The target was peptidyl-tRNA hydrolase from Pseudomonadota, an enzyme that frees tRNA from prematurely released peptide chains. The site comprised one face of a helix together with neighbouring strands and a loop.

Target sequence: MSHDSMTPAGTATARRIIVVYRADLPMMTRAKGEVQFGHAVAGLLHQTDAALFAAYMADGQPKISMEVGSLNDLLRIQAKAFRRGVTAFLVEDAAHTVFDQPTITCIGLGPMTKTDGNSITRGAKMRS

Starting binder, a helical minibinder of 63 residues: MSKTDVAIYVLEQFYRKQGAPITFEETKKRWDKFPKSDRETMVSIRDEMYDFLPDEVKEKLKQ

Co-folded model of the target and the binder:
Amino acid sequence: MSHDSMTPAGTATARRIIVVYRADLPMMTRAKGEVQFGHAVAGLLHQTDAALFAAYMADGQPKISMEVGSLNDLLRIQAKAFRRGVTAFLVEDAAHTVFDQPTITCIGLGPMTKTDGNSITRGAKMRS
Amino acid sequence: MSKTDVAIYVLEQFYRKQGAPITFEETKKRWDKFPKSDRETMVSIRDEMYDFLPDEVKEKLKQ
Repeated sequence: MSHDSMTPAGTATARRIIVVYRADLPMMTRAKGEVQFGHAVAGLLHQTDAALFAAYMADGQPKISMEVGSLNDLLRIQAKAFRRGVTAFLVEDAAHTVFDQPTITCIGLGPMTKTDGNSITRGAKMRS
Repeated sequence: MSKTDVAIYVLEQFYRKQGAPITFEETKKRWDKFPKSDRETMVSIRDEMYDFLPDEVKEKLKQ
């Protein structure tokens, strides 16, 4: 009982970061996706105040990878984050990597509550 | 103001919101390098994103 009072990742009160990818980029390799995730997390935590950062770390730094079908859907997620006052970070990958042109690849969201995450990412699916 | 210019201005505000305070002109340079299909997407959604802009920005766009 007392050991179960810890706040593990995935509880309703645990703050999580969600990174949502656009699924319409055929040149997105696994390794490139990992780097994009890192950019998103760094961009979010740079904007995170000390108290929220400490809480996020105490919660075990929960991170979720999701995807939507298009840039259109990705930008609508950004708009939802703004409406709810949730920090967002739109990741742009520079040209001369696997992409021939600058490319919006994913968006980072949070750290935020489960309720906010569910609301903002409704319609997205877990990335596999 | 053209629909493309509105879309570029929306993009500029998103950059500024996430800590990249750049000018419209610099945003335009980045815009010109995006894939055509992505530019078309950002233009098509501009009206939906317009309502999230600060009121002072909306007033500038009406001029």

All structures and binding outcomes described here came from computation, not from experiment. Each candidate made one substitution in the incumbent, the best binder so far, and was compared with it.

The substitution D38->K, in binder helix 3, was expected to reduce affinity sharply. The aspartate had formed a salt bridge with target R22 and rested against L71. With lysine, the binder could not be placed reliably, plausibly because two positive charges would face each other.

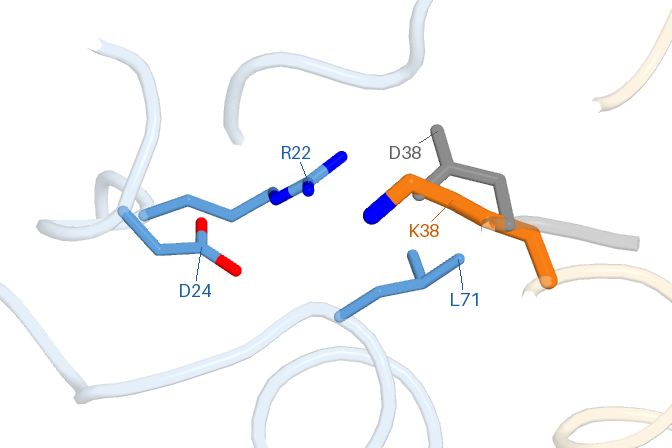
D38->K, with the old side chain gray, the new one orange, and target R22, D24 and L71 blue. In every panel, a dashed line is a polar contact in that particular model; the text counts only contacts that most of the models share.

The modelled interface deteriorated with M49->E in helix 3. Glutamate gave up methionine's contact with target A79 for a salt bridge to R76, while binder M42 reached target I104. The new charge pair probably did not repay the lost nonpolar packing, especially as binder E48 already engaged that arginine.

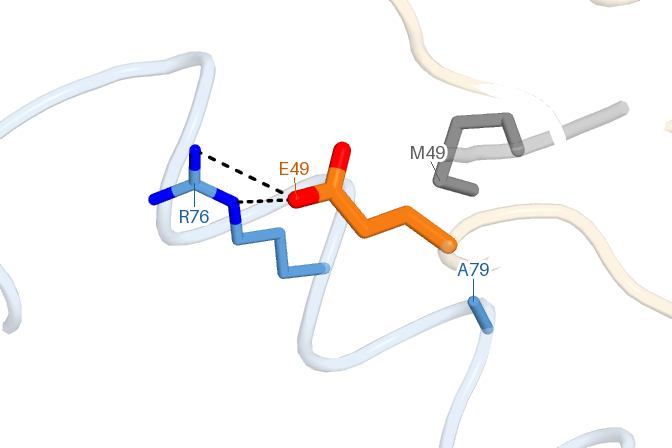
M49->E near target R76 and A79, with the old binder laid onto the new pose.

P35->L, in the loop before helix 3, was expected to hurt greatly. Proline had lain against target Q101, and the leucine variant had no dependable binding mode. Proline's restricted backbone may have held this loop in shape.

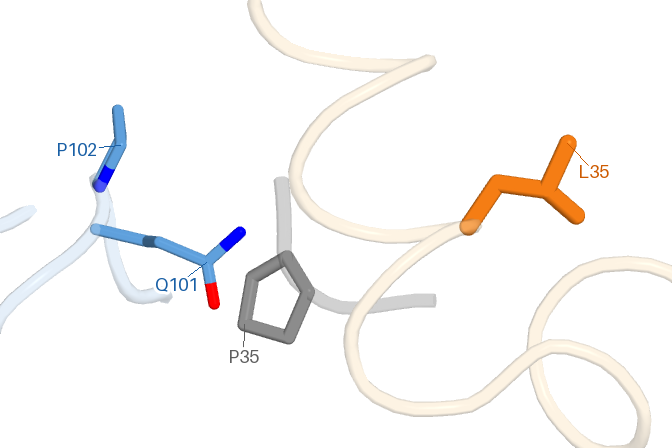
P35->L overlaid on the earlier pose, beside target Q101 and P102.

S44->V in helix 3 left the modelled interface essentially unchanged. Serine had only grazed target N72, and valine made no consistent contact, suggesting a peripheral position. The incumbent was retained.

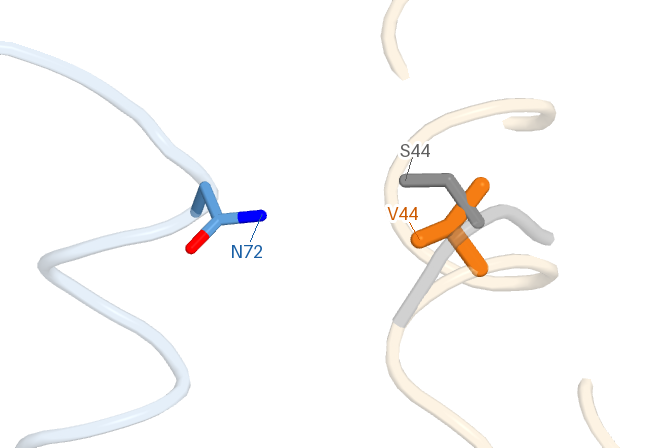
S44->V beside target N72.

D38->F was expected to reduce affinity. Phenylalanine could not reproduce the salt bridge to target R22, and no trustworthy complex emerged. Although a ring might suit nearby target L71, the missing charge and added bulk probably mattered more.

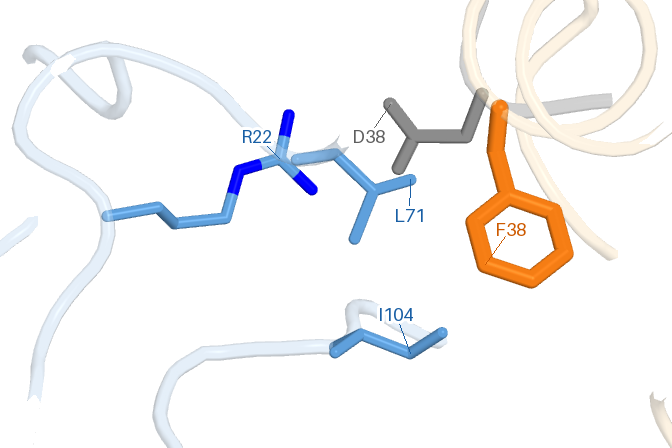
D38->F overlaid on the earlier pose, with target R22, L71 and I104.

With D38->V, the modelled interface deteriorated. Valine kept the contact with target L71 but lost the bridge to R22, and the binder shifted. Binder T41 and M42 gained contacts on the target helix, while binder K33 and F34 left target P102 and binder K17 left target F82. Nonpolar packing apparently could not replace the charge pair.

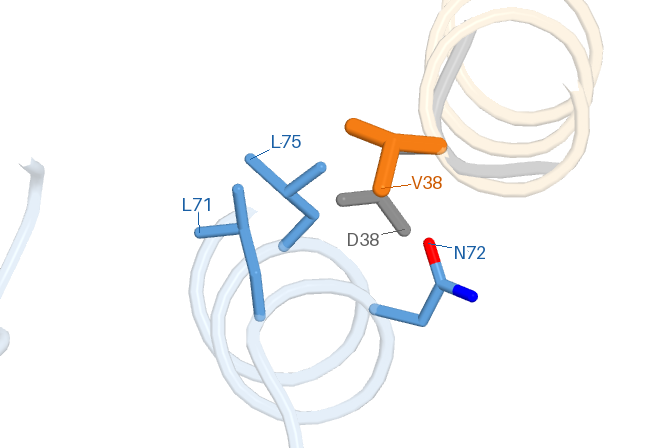
D38->V near target L71, N72 and L75, with the old binder laid onto the new pose.

A large loss of affinity was predicted for the loop substitution F34->P. The aromatic ring had nestled against target E92, P102 and I104, whereas the variant's placement was uncertain. Proline both removed the ring and constrained the backbone, so either effect could have contributed.

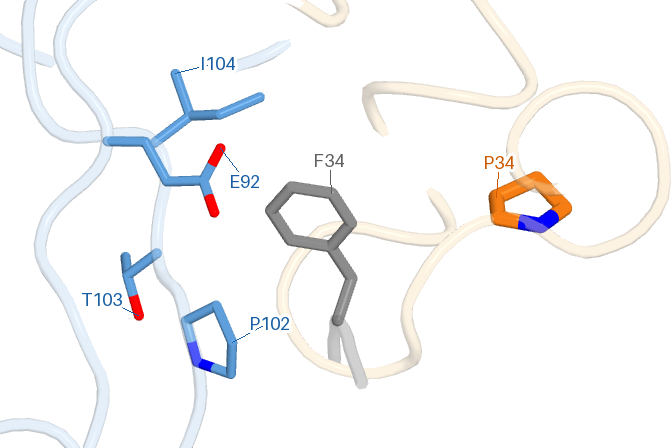
F34->P overlaid on the earlier pose, with target E92, P102, T103 and I104.

K17->Y in helix 1 was expected neither to help nor to hurt. Tyrosine preserved lysine's contact with target F82 and added packing and backbone hydrogen bonds at G85 and V86. Elsewhere, several contacts formed and binder I45 lost target R76. The contacts did not explain the lack of benefit, and the substitution was not kept.

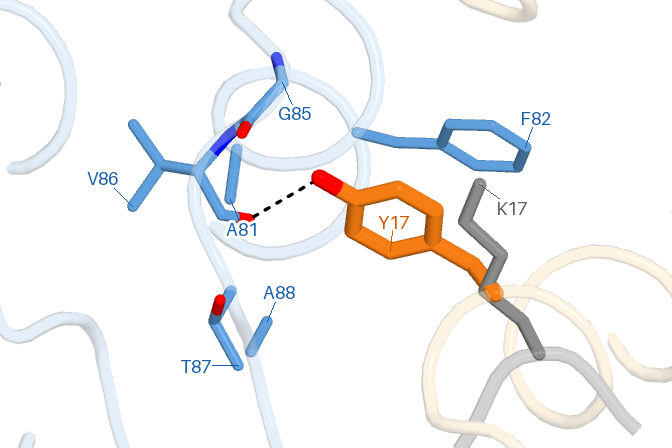
K17->Y among target residues including F82, G85 and V86.

The modelled interface deteriorated severely with F34->A, and no reliable bound arrangement remained. Alanine removed the ring without imposing proline's backbone constraint, so lost packing on target E92, P102 and I104 was the likeliest cause common to both substitutions.

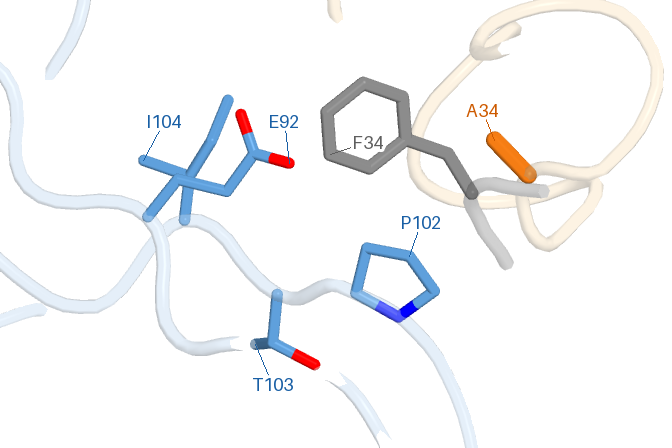
F34->A overlaid on the earlier pose, with target E92, P102, T103 and I104.

I45->V in helix 3 made little difference to predicted affinity and was not adopted. Isoleucine had touched target L75 and R76, while the shorter valine reached only L75. The leucine contact may have been the more important of the two.

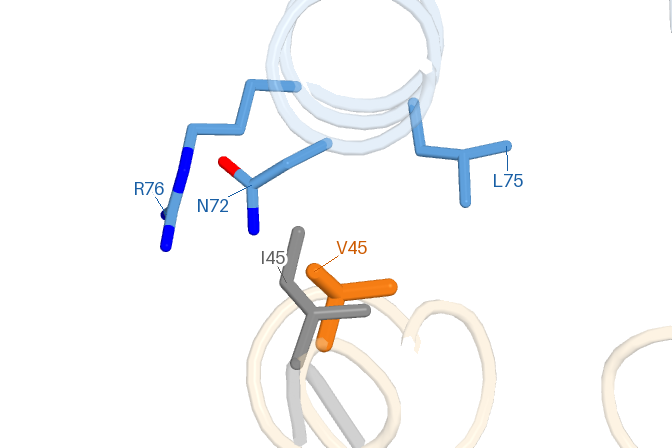
I45->V with target N72, L75 and R76.

R46->Y in helix 3 was expected to enhance affinity. Arginine had lacked a stable partner on the target, whereas tyrosine both packed against and hydrogen-bonded to target Q78. A rigid ring with a polar tip probably suited that glutamine. Binder M42 also gained target L75, and binder F52 moved from target A79 to F82. This candidate became the incumbent.

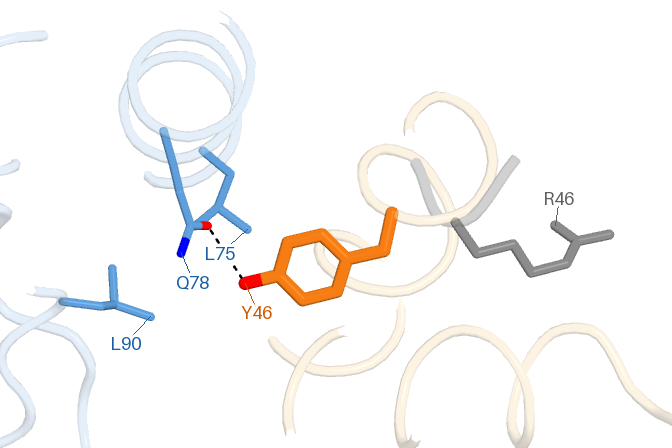
R46->Y near target L75, Q78 and L90, with the old binder laid onto the new pose.

Q18->N in helix 1 was expected to hurt. Asparagine still touched target F89 and hydrogen-bonded to the L90 backbone, but lost glutamine's packing on L90. Being one methylene shorter, it presumably fitted the strand less closely.

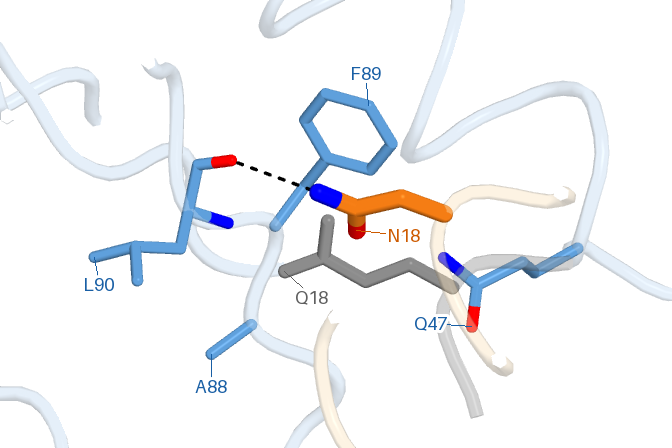
Q18->N with target Q47, A88, F89 and L90.

Predicted affinity fell with D38->A. Alanine lost the salt bridge to target R22 and scarcely reached L71, and the backbone hydrogen bond from binder K33 to target Q101 disappeared. As small, branched, aromatic and basic replacements had all fared worse, the negative charge appeared to be what mattered.

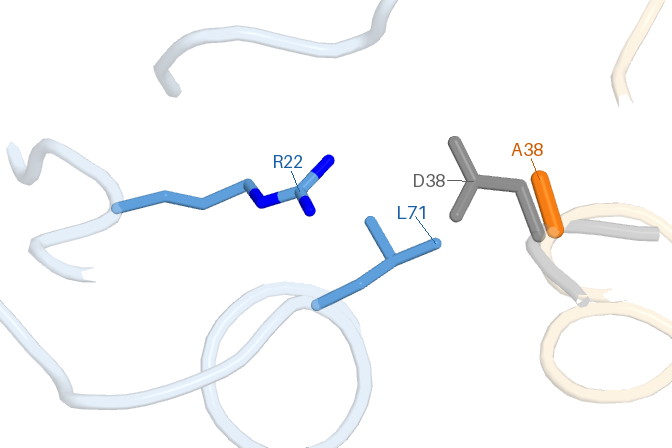
D38->A with target R22 and L71.

Y15->I in helix 1 caused the modelled interface to deteriorate. Tyrosine had hydrogen-bonded to target E92, while isoleucine, shorter and without a hydroxyl, found no lasting contact. Packing rearranged elsewhere, including a new contact from binder P54 to target F82, but apparently did not compensate.

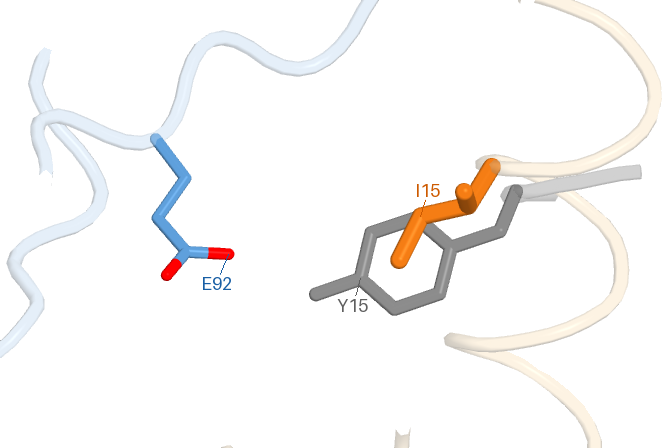
Y15->I beside target E92.

Q18->R was expected to reduce affinity. Arginine stayed against target F89 but lost both the packing and the backbone hydrogen bond at L90. Together with the asparagine result, this suggested that the strand favored an amide with glutamine's reach.

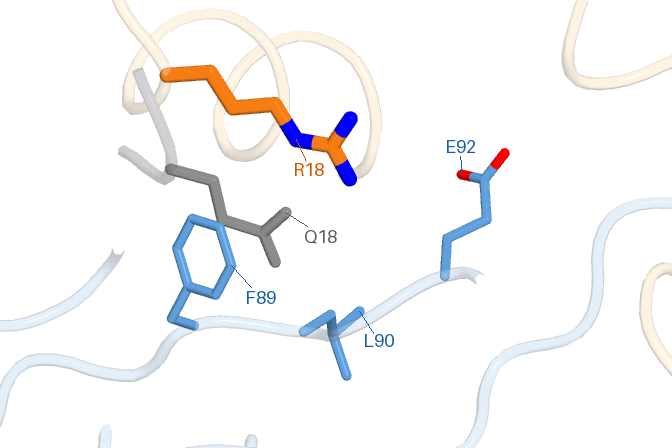
Q18->R near target F89, L90 and E92, with the old binder laid onto the new pose.

The modelled interface improved with Q13->Y in helix 1. Glutamine had made no persistent contact, while tyrosine lay against target F82, probably covering exposed aromatic surface with its own ring. The substitution was carried forward alongside Y46.

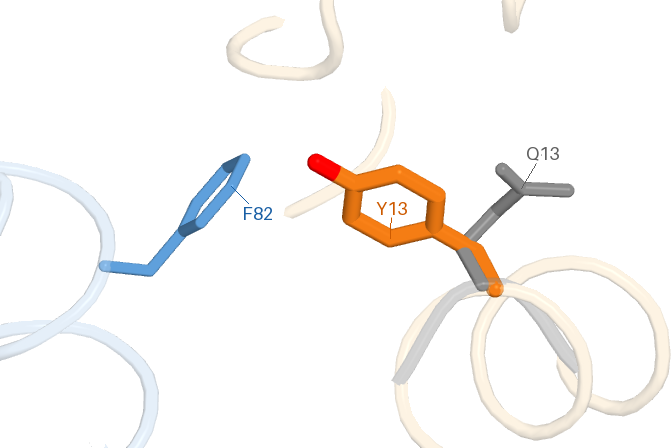
Q13->Y beside target F82.

F14->S in helix 1 was expected to help. Phenylalanine had packed against target Q78 and F82, whereas serine hydrogen-bonded to Q78. Target F82 gained binder V10 as a partner while losing binder M49 and F52, and binder I45 and M49 reached target N72 and R76, respectively. With binder Y13 already on F82, a small polar residue may have let the helices settle more favorably. This candidate replaced the incumbent.

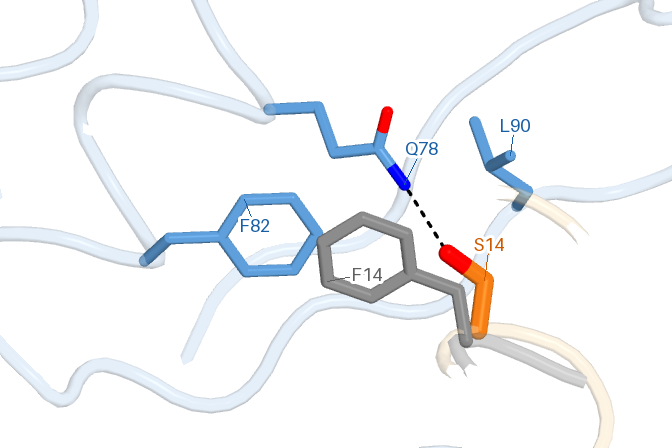
F14->S with target Q78, F82 and L90.

Predicted affinity stayed about level with S44->R. Serine had no regular contact in this incumbent, and arginine merely brushed target N72, again suggesting a position at the rim. The substitution was not retained.

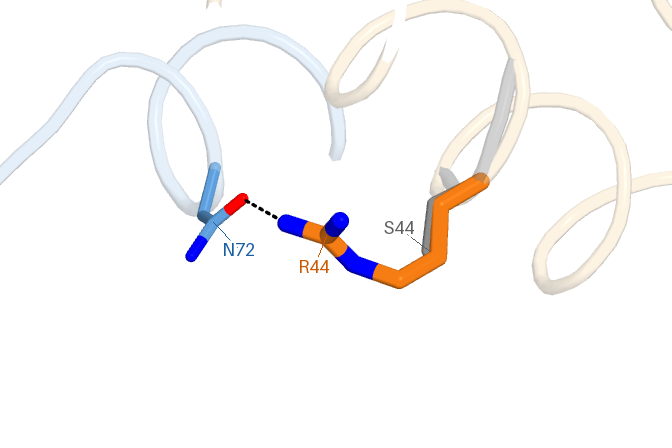
S44->R beside target N72.

The best design overall carried Q13->Y + F14->S + R46->Y. Its interface was modelled with confidence and was predicted to be far better than that of the starting binder.

Final sequence: MSKTDVAIYVLEYSYRKQGAPITFEETKKRWDKFPKSDRETMVSIYDEMYDFLPDEVKEKLKQ

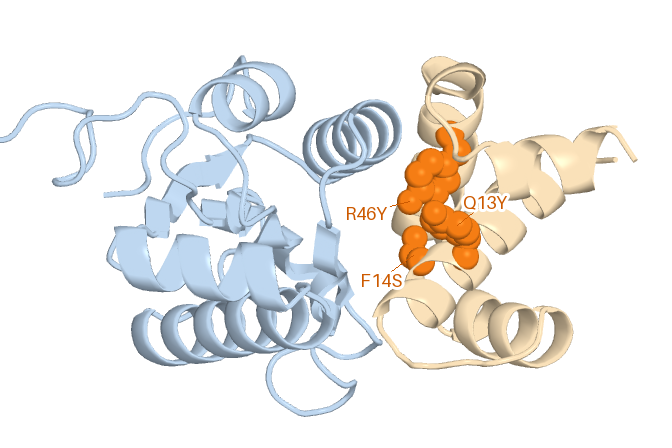
The final complex, with the target pale blue, the binder pale orange, and side chains that differ from the start as orange spheres.

Taken together, the predictions favored a binder anchored by an acidic residue at position 38 opposite target R22, an aromatic ring at 34 against target E92, P102 and I104, and proline at 35 beside target Q101. Along the target strand, they favored polar groups of suitable reach: tyrosine at binder position 15 for target E92, and glutamine at 18 for the target L90 backbone. On the target helix, Q78 was best served by hydrogen bonds from binder Y46 and S14, and F82 by the ring of binder Y13, although S14 was tested only with both tyrosines present. Nonpolar side chains at binder positions 45 and 49 covered target L75 and A79.

The predictions argued against removing the binder's charge at 38, replacing F34 or P35, losing the tyrosine at 15, changing the side-chain length at 18, or placing an acid at 49. The changes tried at 17, 44 and 45 were tolerated without benefit, and additional contacts alone did not ensure a better modelled interface.